A binder for this site on the ATP-binding protein of an Anaerococcus ABC transporter had to reconcile two kinds of chemistry. Aromatic and aliphatic side chains, which favor burial away from water, lay among charged and amide groups, which give up water reluctantly unless offered a polar partner.

The target sequence was: MMFSVFNIETLIFKINRIDFSDKINYICDKNGSGKTLFLDGLYFDNKVRIEPHIDKKDIIYLSQHFSFYERIKVKDFVEFFDQINNENLLEKIRKNSYINNFINENFDKTLYHLSGGEFKFLYLILLLFTDKKLYLLDEPFNELDKEKAKYIANLIKDLNKNGKKIIITNHYDLGLFEEKDMKKIRLLDHTV

The starting design, a helical minibinder of 64 residues, was: MSVSTLIRLLTFLIRPMPFLSLEEVRTIAAKLIAANGLSPDEAEELRRRGAEAYEEVQRARRAR

The two are predicted to dock like this:
């Protein structure tokens, strides 16, 4: 199902309307092009409208600048997300041997002691397993090794095949998605 | 899981989702209270701290 976003206004551009496909929407523009400003506008600005309507509470946004340096165990972090979700998050994790092994290997570590890539992988898994309608992923593959990036790309593809709306930004086309599964979008084509 | 850990995690969740309503924050808190068997005093603390975190995010947004 296609969707449209209206009234994006940032510090450096304005977009009256931009149309997104029902495939994975891949914004691959150079740094400084306003990719993060676009996602910030879409997520935080009350004037931005999405059609068909999606409540902002049904949107997950992985911001490029997100970090969480806490003395909280990986175990507790995973349990927290399991407790607030309406679906069996732990069951989904156990069905994927790579993810399950990663979590078990790090179970007693605190988030503070994970590498940046390890934390990003863990957080992405928990967000992608959370049932929402629209997923805004700002540079989701940065800091991930090739194996982890492939797993995340496969999760994103599965979400999209199950009807979830996906917008990804990236600095380069990493070749993680086939052309049949994605649509490349340039913000410049839509600015006023 | 301790109430202090739950407060830190709930606060973490609210910051990236500033459009969560106060009612939604209260619903999340209720799920955490039930799942962790919090005492009445602990439950009140979690609800209060969640509401405070919500208000801090809304105040920051309005000040811009």
């Amino acid at each position: 199902m296609m969707f449209s976003v209206f009234n994006i206004e940032t510090l450096i551009f304005k977009i009256n309307r931009i149309d997104f496909s029902d495939k994975i929407n891949y914004i691959c523009d150079k740094n400084g092009s306003g990719k993060t400003l676009f996602l910030d506008g879409l997520y935080f600005d009350n004037k931005v409208r999405i059609e068909p309507h999606i409540d902002k509470k049904d949107i997950i946004y992985l911001s490029q600048h997100f970090s969480f340096y806490e003395r909280i165990k990986v175990k507790d972090f995973v349990e927290f997300f399991d407790q607030i979700n309406n679906e069996n998050l732990l069951e989904k994790i156990r069905k994927n041997s790579y993810i399950n092994n990663f979590i078990n290997e790090n179970f007693d570590k605190t988030l503070y002691h994970l590498s940046g890539g390890e934390f990003k992988f863990l957080y992405l898994i928990l967000l992608l397993f959370t049932d929402k309608k629209l997923y805004l992923l700002d540079e989701p593959f940065n800091e991930l090794d090739k194996e982890k990036a492939k797993y995340i790309a496969n999760l994103i593809k599965d979400l999209n095949k199950n009807g979830k709306k996906i917008i990804i930004t990236n600095h380069y086309d990493l070749g993680l998605f086939e052309e049949k599964d994605m649509k490349k979008i340039r913000l410049l084509d839509h600015t006023v | 899981m301790s109430v202090s850990t739950l407060i830190r995690l709930l606060t973490f969740l609210i910051r990236p989702m500033p459009f969560l309503s106060l009612e939604e924050v209260r619903t999340i808190a209720a799920k955490l209270i039930a799942a962790n068997g919090l005492s009445p005093d602990e439950a009140e603390e979690l609800r209060r701290r969640g509401a405070e975190a919500y208000e801090e995010v809304q105040r920051a947004r309005r000040a811009r």

All structures and changes in binding described here were computed, and none was observed in an experiment.

In the starting model, the binder's first helix laid Leu9, Phe12 and Leu13 across a hydrophobic surface that included target Phe68, Phe77 and Phe80. Its second helix covered target Gln83 and Ile84, and the loop between the two helices reached target Tyr43, Phe44 and Lys56. Each variant was made from the best design so far, initially this one.

According to the prediction, the I28R variant bound about as well as the starting design. Binder Ile28, on the second helix, rested against target Ile84, and arginine did the same. Its methylene groups probably supplied enough nonpolar surface to stand in for isoleucine. The mutation was not retained.

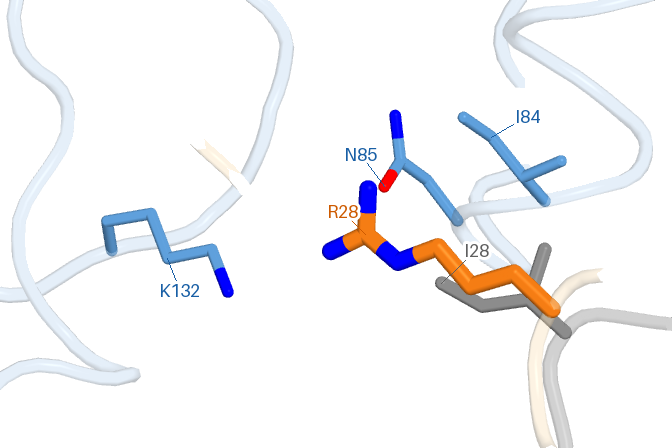
The I28R mutation near target Ile84, Asn85 and Lys132, with the old side chain in gray, the new one in orange and target residues in blue. Each close-up shows one of several predicted models, with close polar atoms joined by dashes; the text goes by what most predictions agree on, which may be fewer bonds.

M1K made for a worse predicted binder. The binder's terminal methionine lay against target Asp76, Glu79 and Phe80. Lysine formed salt bridges with both acids but left the aromatic ring. Exposed ion pairs compete with water, and these apparently did not repay the lost hydrophobic contact.

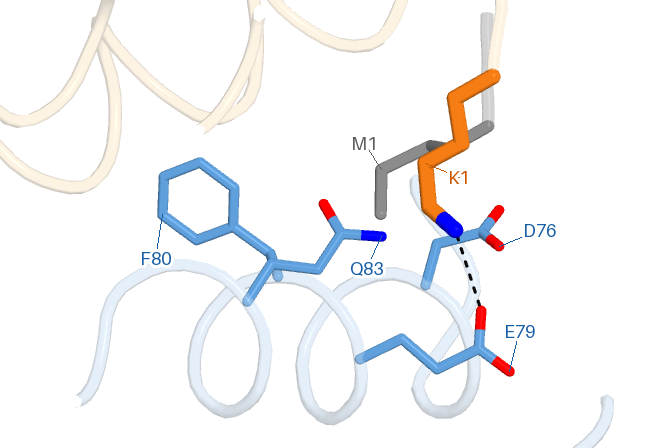
The M1K mutation with target Asp76, Glu79, Phe80 and Gln83.

After F19Q, the computed affinity was roughly level with that of the best design so far. Phe19, in the binder's connecting loop, leaned on target Tyr43 and Lys56. Glutamine preserved both contacts and added a hydrogen bond to the Tyr43 backbone, suggesting that an aromatic ring was dispensable here. With nothing gained, phenylalanine stayed.

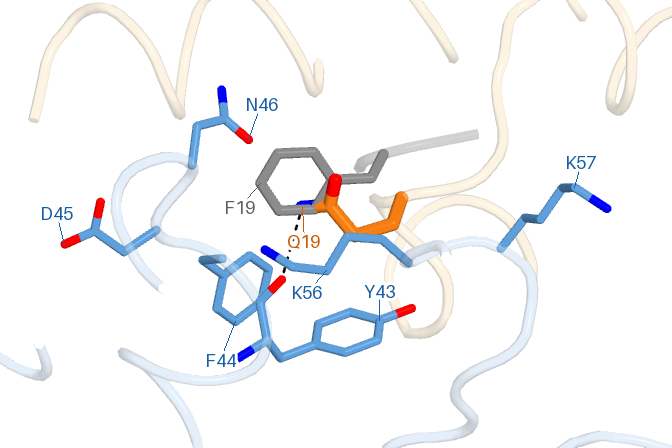
The F19Q mutation among target Tyr43, Phe44, Lys56 and Lys57.

The F19H variant was predicted to bind less well than the best design so far. Histidine also hydrogen-bonded to the backbone of target Tyr43 and remained against Lys56, but its packing with Tyr43 disappeared. Binder Lys31 lost its hydrogen bond to target Asn86 as well. Since I28R had shed that bond without evident cost, the missing Tyr43 packing was the likelier cause.

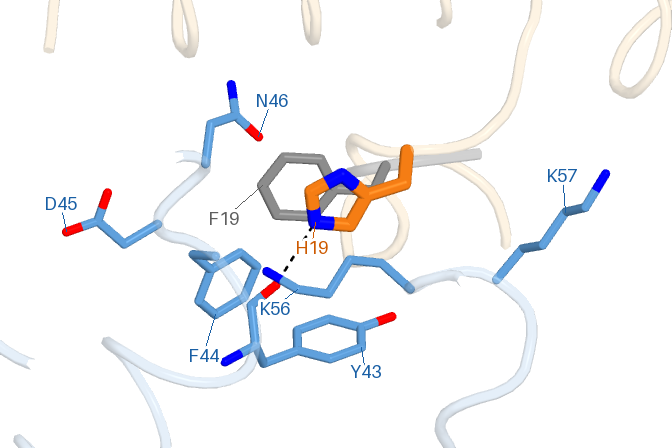
The F19H mutation among target Tyr43, Phe44, Lys56 and Lys57.

K31S produced a far worse binder in the model. From the second helix, binder Lys31 had lain along target Ile84 while hydrogen-bonding to its backbone and to Asn86. Serine bonded to target Gln83 instead, and the binder adopted a different pose. Lysine's long hydrocarbon stem and terminal donor seemed to fix the helix in a way that a short hydroxyl side chain could not.

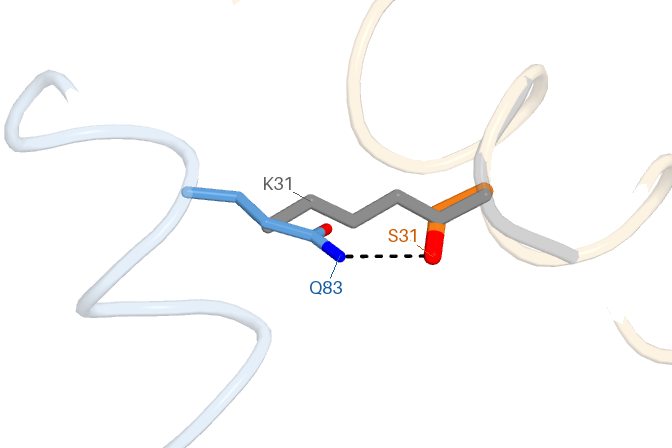
The K31S mutation beside target Gln83, with the old binder superimposed on the new pose.

With E24D, the binder gained predicted affinity. Glu24, on its second helix, had simply rested against target Lys57, whereas aspartate formed a salt bridge with it. The mutation preserved the charge and removed one methylene, so a shorter, less flexible side chain may have suited this position, although the comparison could not separate that effect from the ion pair. This variant became the best design so far, and Asp24 was carried forward.

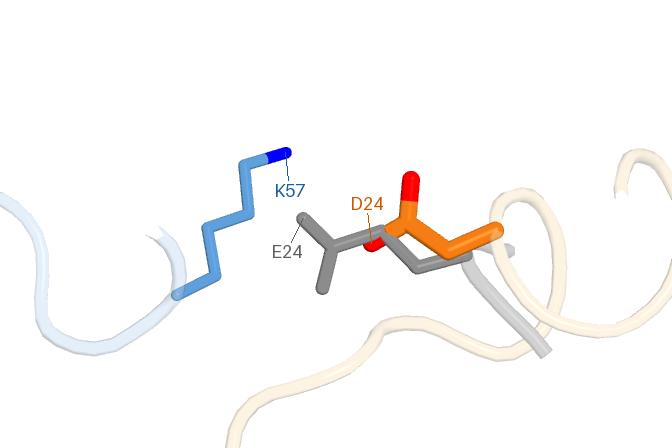
The E24D mutation beside target Lys57.

By the calculation, the K31E variant bound far more weakly than the new best design. Glutamate only grazed target Gln83, Ile84 and Asn86, giving up lysine's packing and hydrogen bonds, and contacts along the binder's first helix were rearranged. A carboxylate cannot donate a hydrogen bond to a carbonyl oxygen. Together with the serine result, this suggested that the position needed both reach and a donor.

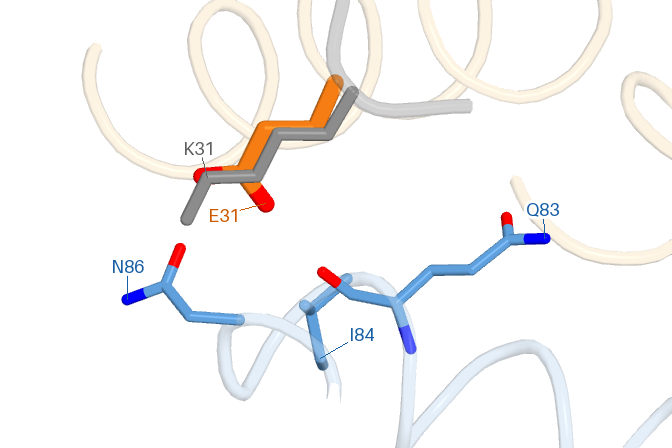
The K31E mutation with target Gln83, Ile84 and Asn86.

L32F gave a far poorer predicted binder. Leu32, on the binder's second helix, had fitted against target Phe80 and Ile84. The variant could not be placed reliably on the target, so its contacts were unknown. A rigid ring may have been too large for the space that leucine occupied.

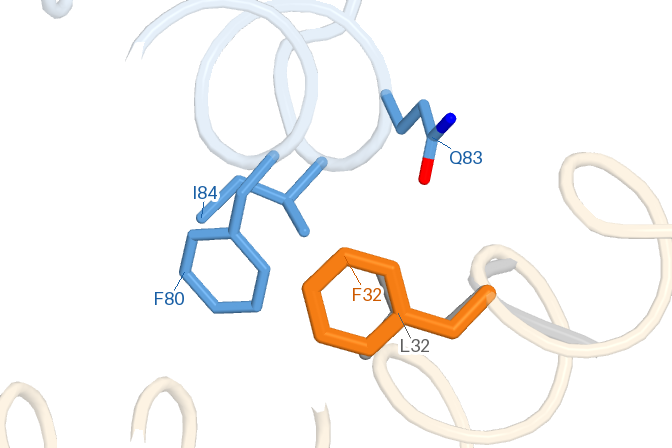
The L32F mutation near target Phe80, Gln83 and Ile84, with the variant superimposed on the earlier design's pose.

After I28F, the modelled affinity fell steeply. Binder residue 28 exchanged target Ile84 for Phe80, and the pose shifted. Binder Met1, Thr5 and Phe12 parted from target Phe80, Ile72 and Tyr123, respectively. Flexible arginine had preserved the Ile84 contact, so the difficulty probably lay in the ring's breadth and rigidity.

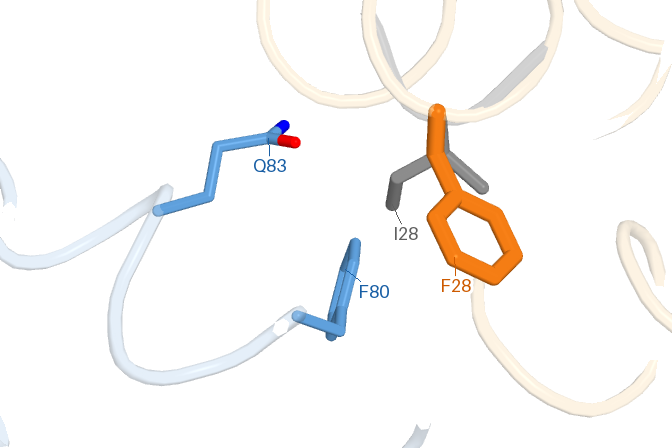
The I28F mutation near target Phe80 and Gln83, with the old binder superimposed on the new pose.

The M1Y variant was expected to bind worse than the best design so far. Tyrosine kept methionine's contacts with target Asp76 and Phe80, reached Ile72, and hydrogen-bonded to Asp76 and the Lys73 backbone. Contacts elsewhere were both gained and lost, with binder Leu13 moving from target Phe80 to Phe81 and binder Lys31 no longer lying along target Ile84. Accommodating the ring at the terminus may have compromised the fit farther away.

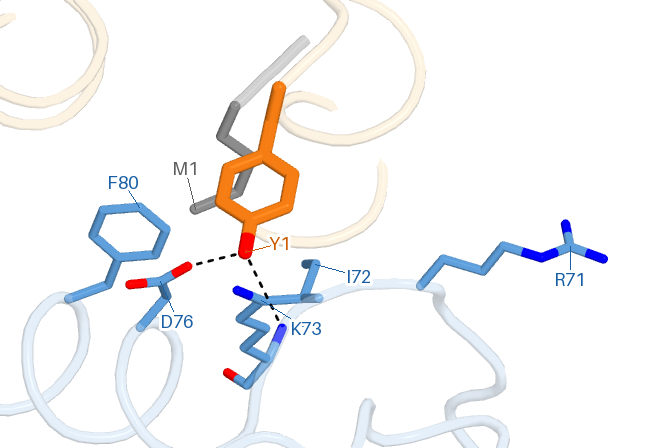
The M1Y mutation near target Ile72, Lys73, Asp76 and Phe80, with the old binder superimposed on the new pose.

F19L made for a weaker binder in the prediction. Leucine stayed against target Tyr43 but lost Lys56, and the salt bridge from binder Asp24 to target Lys57 also disappeared. Histidine had kept Lys56 and lost the packing with Tyr43, so the two results suggested that this loop residue had to span both.

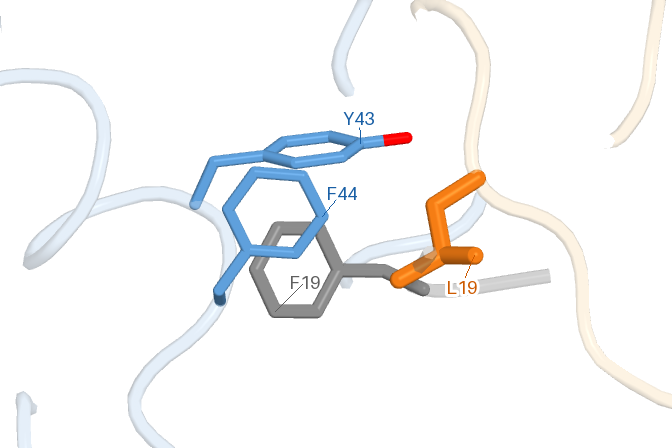
The F19L mutation near target Tyr43 and Phe44, with the old binder superimposed on the new pose.

A60E brought a loss in computed affinity. Neither alanine nor glutamate at this position on the binder's third helix made a persistent contact with the target. Binder Phe19 gained a contact with target Phe44, which did not explain the decline.

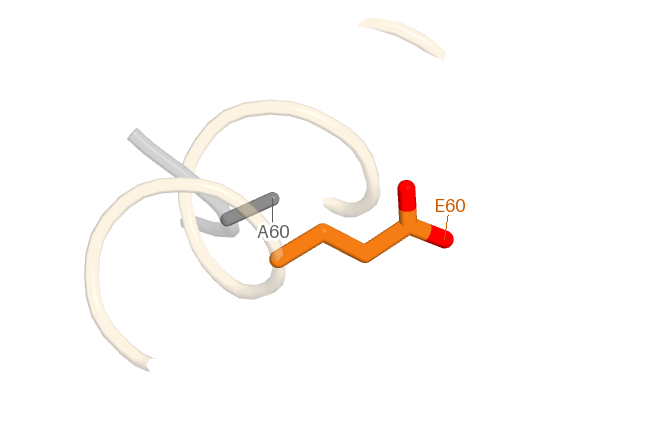
The A60E mutation, with no target residue close enough to be drawn.

According to the model, the L6V variant bound far worse than the best design so far. Leu6, on the binder's first helix, only brushed target Phe80 and Gln83, and valine brushed Phe80 alone. So small a difference in contacts did not account for the result. Valine is smaller and, being β-branched, less suited to a helix, so it may have disturbed the binder's own structure.

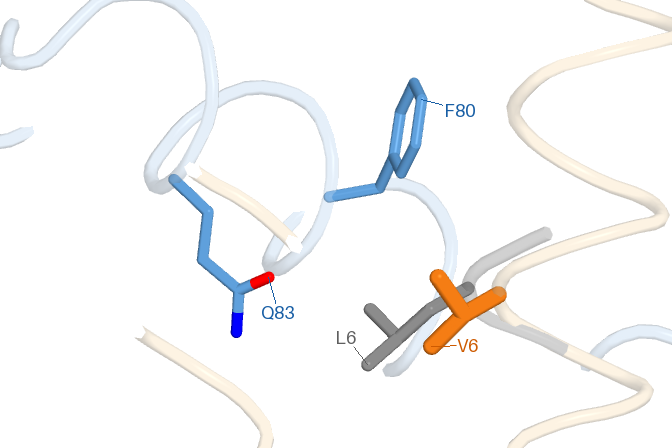
The L6V mutation with target Phe80 and Gln83.

L13Y yielded a better predicted binder. Leu13, on the binder's first helix, had contacted target Phe80 and Ile84, and tyrosine kept both while extending to Phe81. Here there seemed to be room for a ring to cover more hydrophobic surface without displacing its neighbors. Tyr13 joined Asp24 in the best design so far.

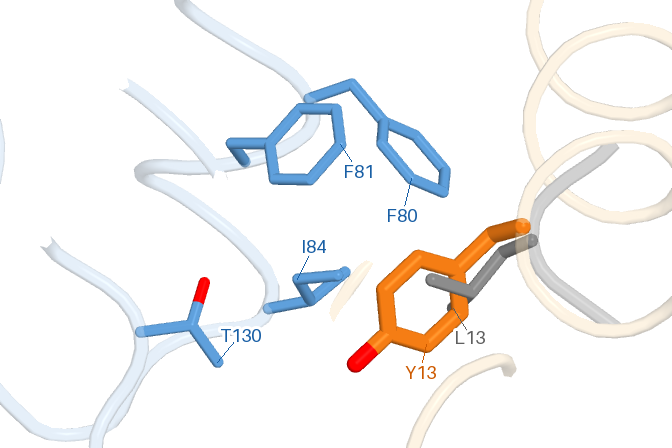
The L13Y mutation among target Phe80, Phe81, Ile84 and Thr130.

After E44A, the predicted affinity was essentially unchanged. Binder Glu44, on the third helix, had no lasting contact with the target, nor did the alanine that replaced it. Its charge appeared to matter little for recognition, and the mutation was not carried forward.

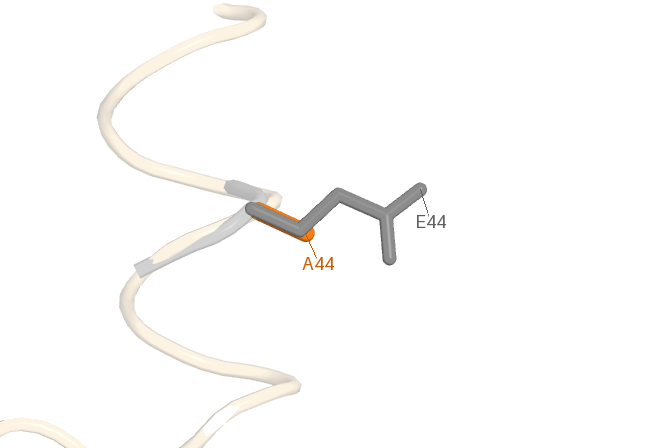
The E44A mutation, with no target residue near enough to appear.

The F19Y variant was computed to bind about as well as the best design so far. Tyrosine retained phenylalanine's contacts, which now comprised target Tyr43, Lys56 and Lys57, and added hydrogen bonds to the backbone of Tyr43 and Phe44. As with glutamine, the new bonds may only have replaced those made with water. Binder Phe19 remained.

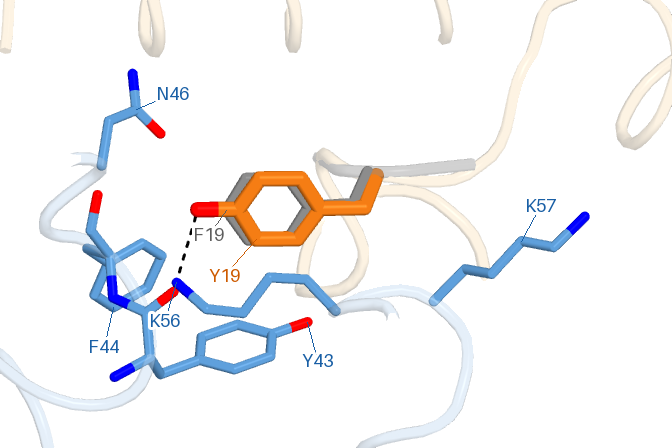
The F19Y mutation among target Tyr43, Phe44, Lys56 and Lys57.

P16Q made for a stronger binder in the prediction. At the end of the binder's first helix, the Pro16 backbone had hydrogen-bonded to target Tyr43, whereas glutamine made only glancing contact with target Tyr43 and Tyr123. In the adjoining binder loop, Phe19 took over from Pro18 against target Phe44. Glutamine's own contacts did not explain the gain, but removing proline's constraint may have let the helix end and loop settle more favorably. Gln16 was retained with Tyr13 and Asp24.

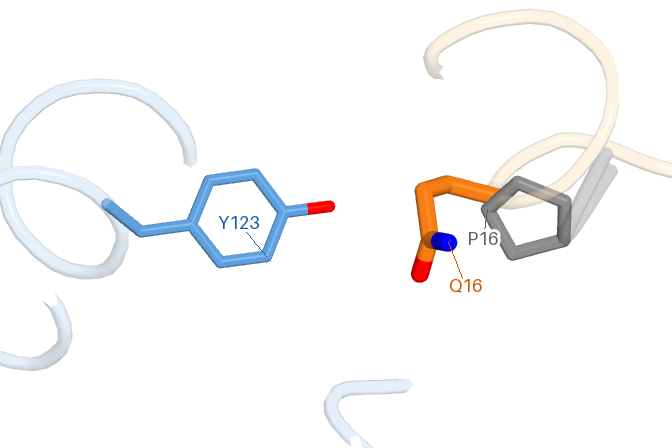
The P16Q mutation beside target Tyr123.

With D24T, the modelled affinity stayed about level with that of the best design so far. Threonine gave up the salt bridge to target Lys57 and found no stable partner, and binder Phe19 also lost touch with Lys57. The ion pair therefore seemed dispensable, and the shortness shared by aspartate and threonine was the more consistent explanation for the earlier gain over glutamate. Asp24 was kept.

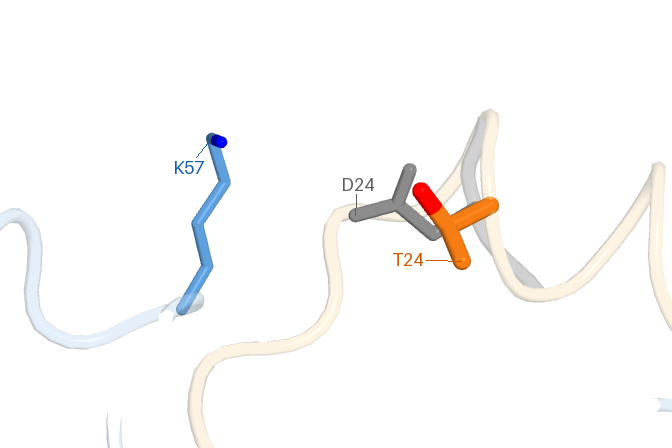
The D24T mutation beside target Lys57.

The best design overall combined L13Y, P16Q and E24D. It was predicted to bind far better than the starting design, and its interface was modelled with confidence.

Its sequence was: MSVSTLIRLLTFYIRQMPFLSLEDVRTIAAKLIAANGLSPDEAEELRRRGAEAYEEVQRARRAR

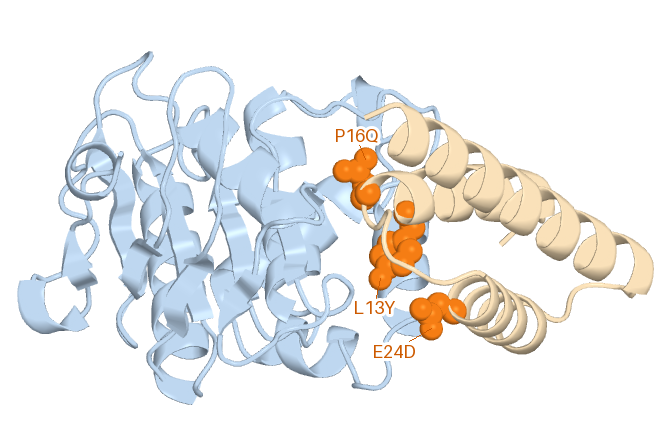
The whole final complex, with the target in pale blue, the binder in pale orange and the side chains introduced by L13Y, P16Q and E24D as orange spheres.

The predictions favored a binder that covered the target's hydrophobic center with closely fitted side chains. On the first helix, Leu9 and Phe12 met target Phe68 and Phe77, while an aromatic residue at position 13 spanned target Phe80, Phe81 and Ile84. On the second helix, the preference was for isoleucine or a flexible chain at 28, leucine at 32, and the reach and donor group of lysine at 31, all gathered around target Ile84. Binder Arg8 and Asn36 supplied polar contacts to target Glu70 and Gln83, although these positions, like 9 and 12, were never varied.

Around that center, the model preferred methionine at binder position 1, glutamine over proline at 16, a short side chain at 24, and a residue at 19 able to lie against both target Tyr43 and Lys56, as phenylalanine, tyrosine and glutamine did. The largest predicted penalties came from phenylalanine at 28 or 32, a short or acidic residue at 31, and valine in place of Leu6. Glutamate at 60 was also disfavored, despite having no steady partner on the target. Added hydrogen bonds and salt bridges were a poor guide to predicted affinity, especially when they came at the expense of existing packing.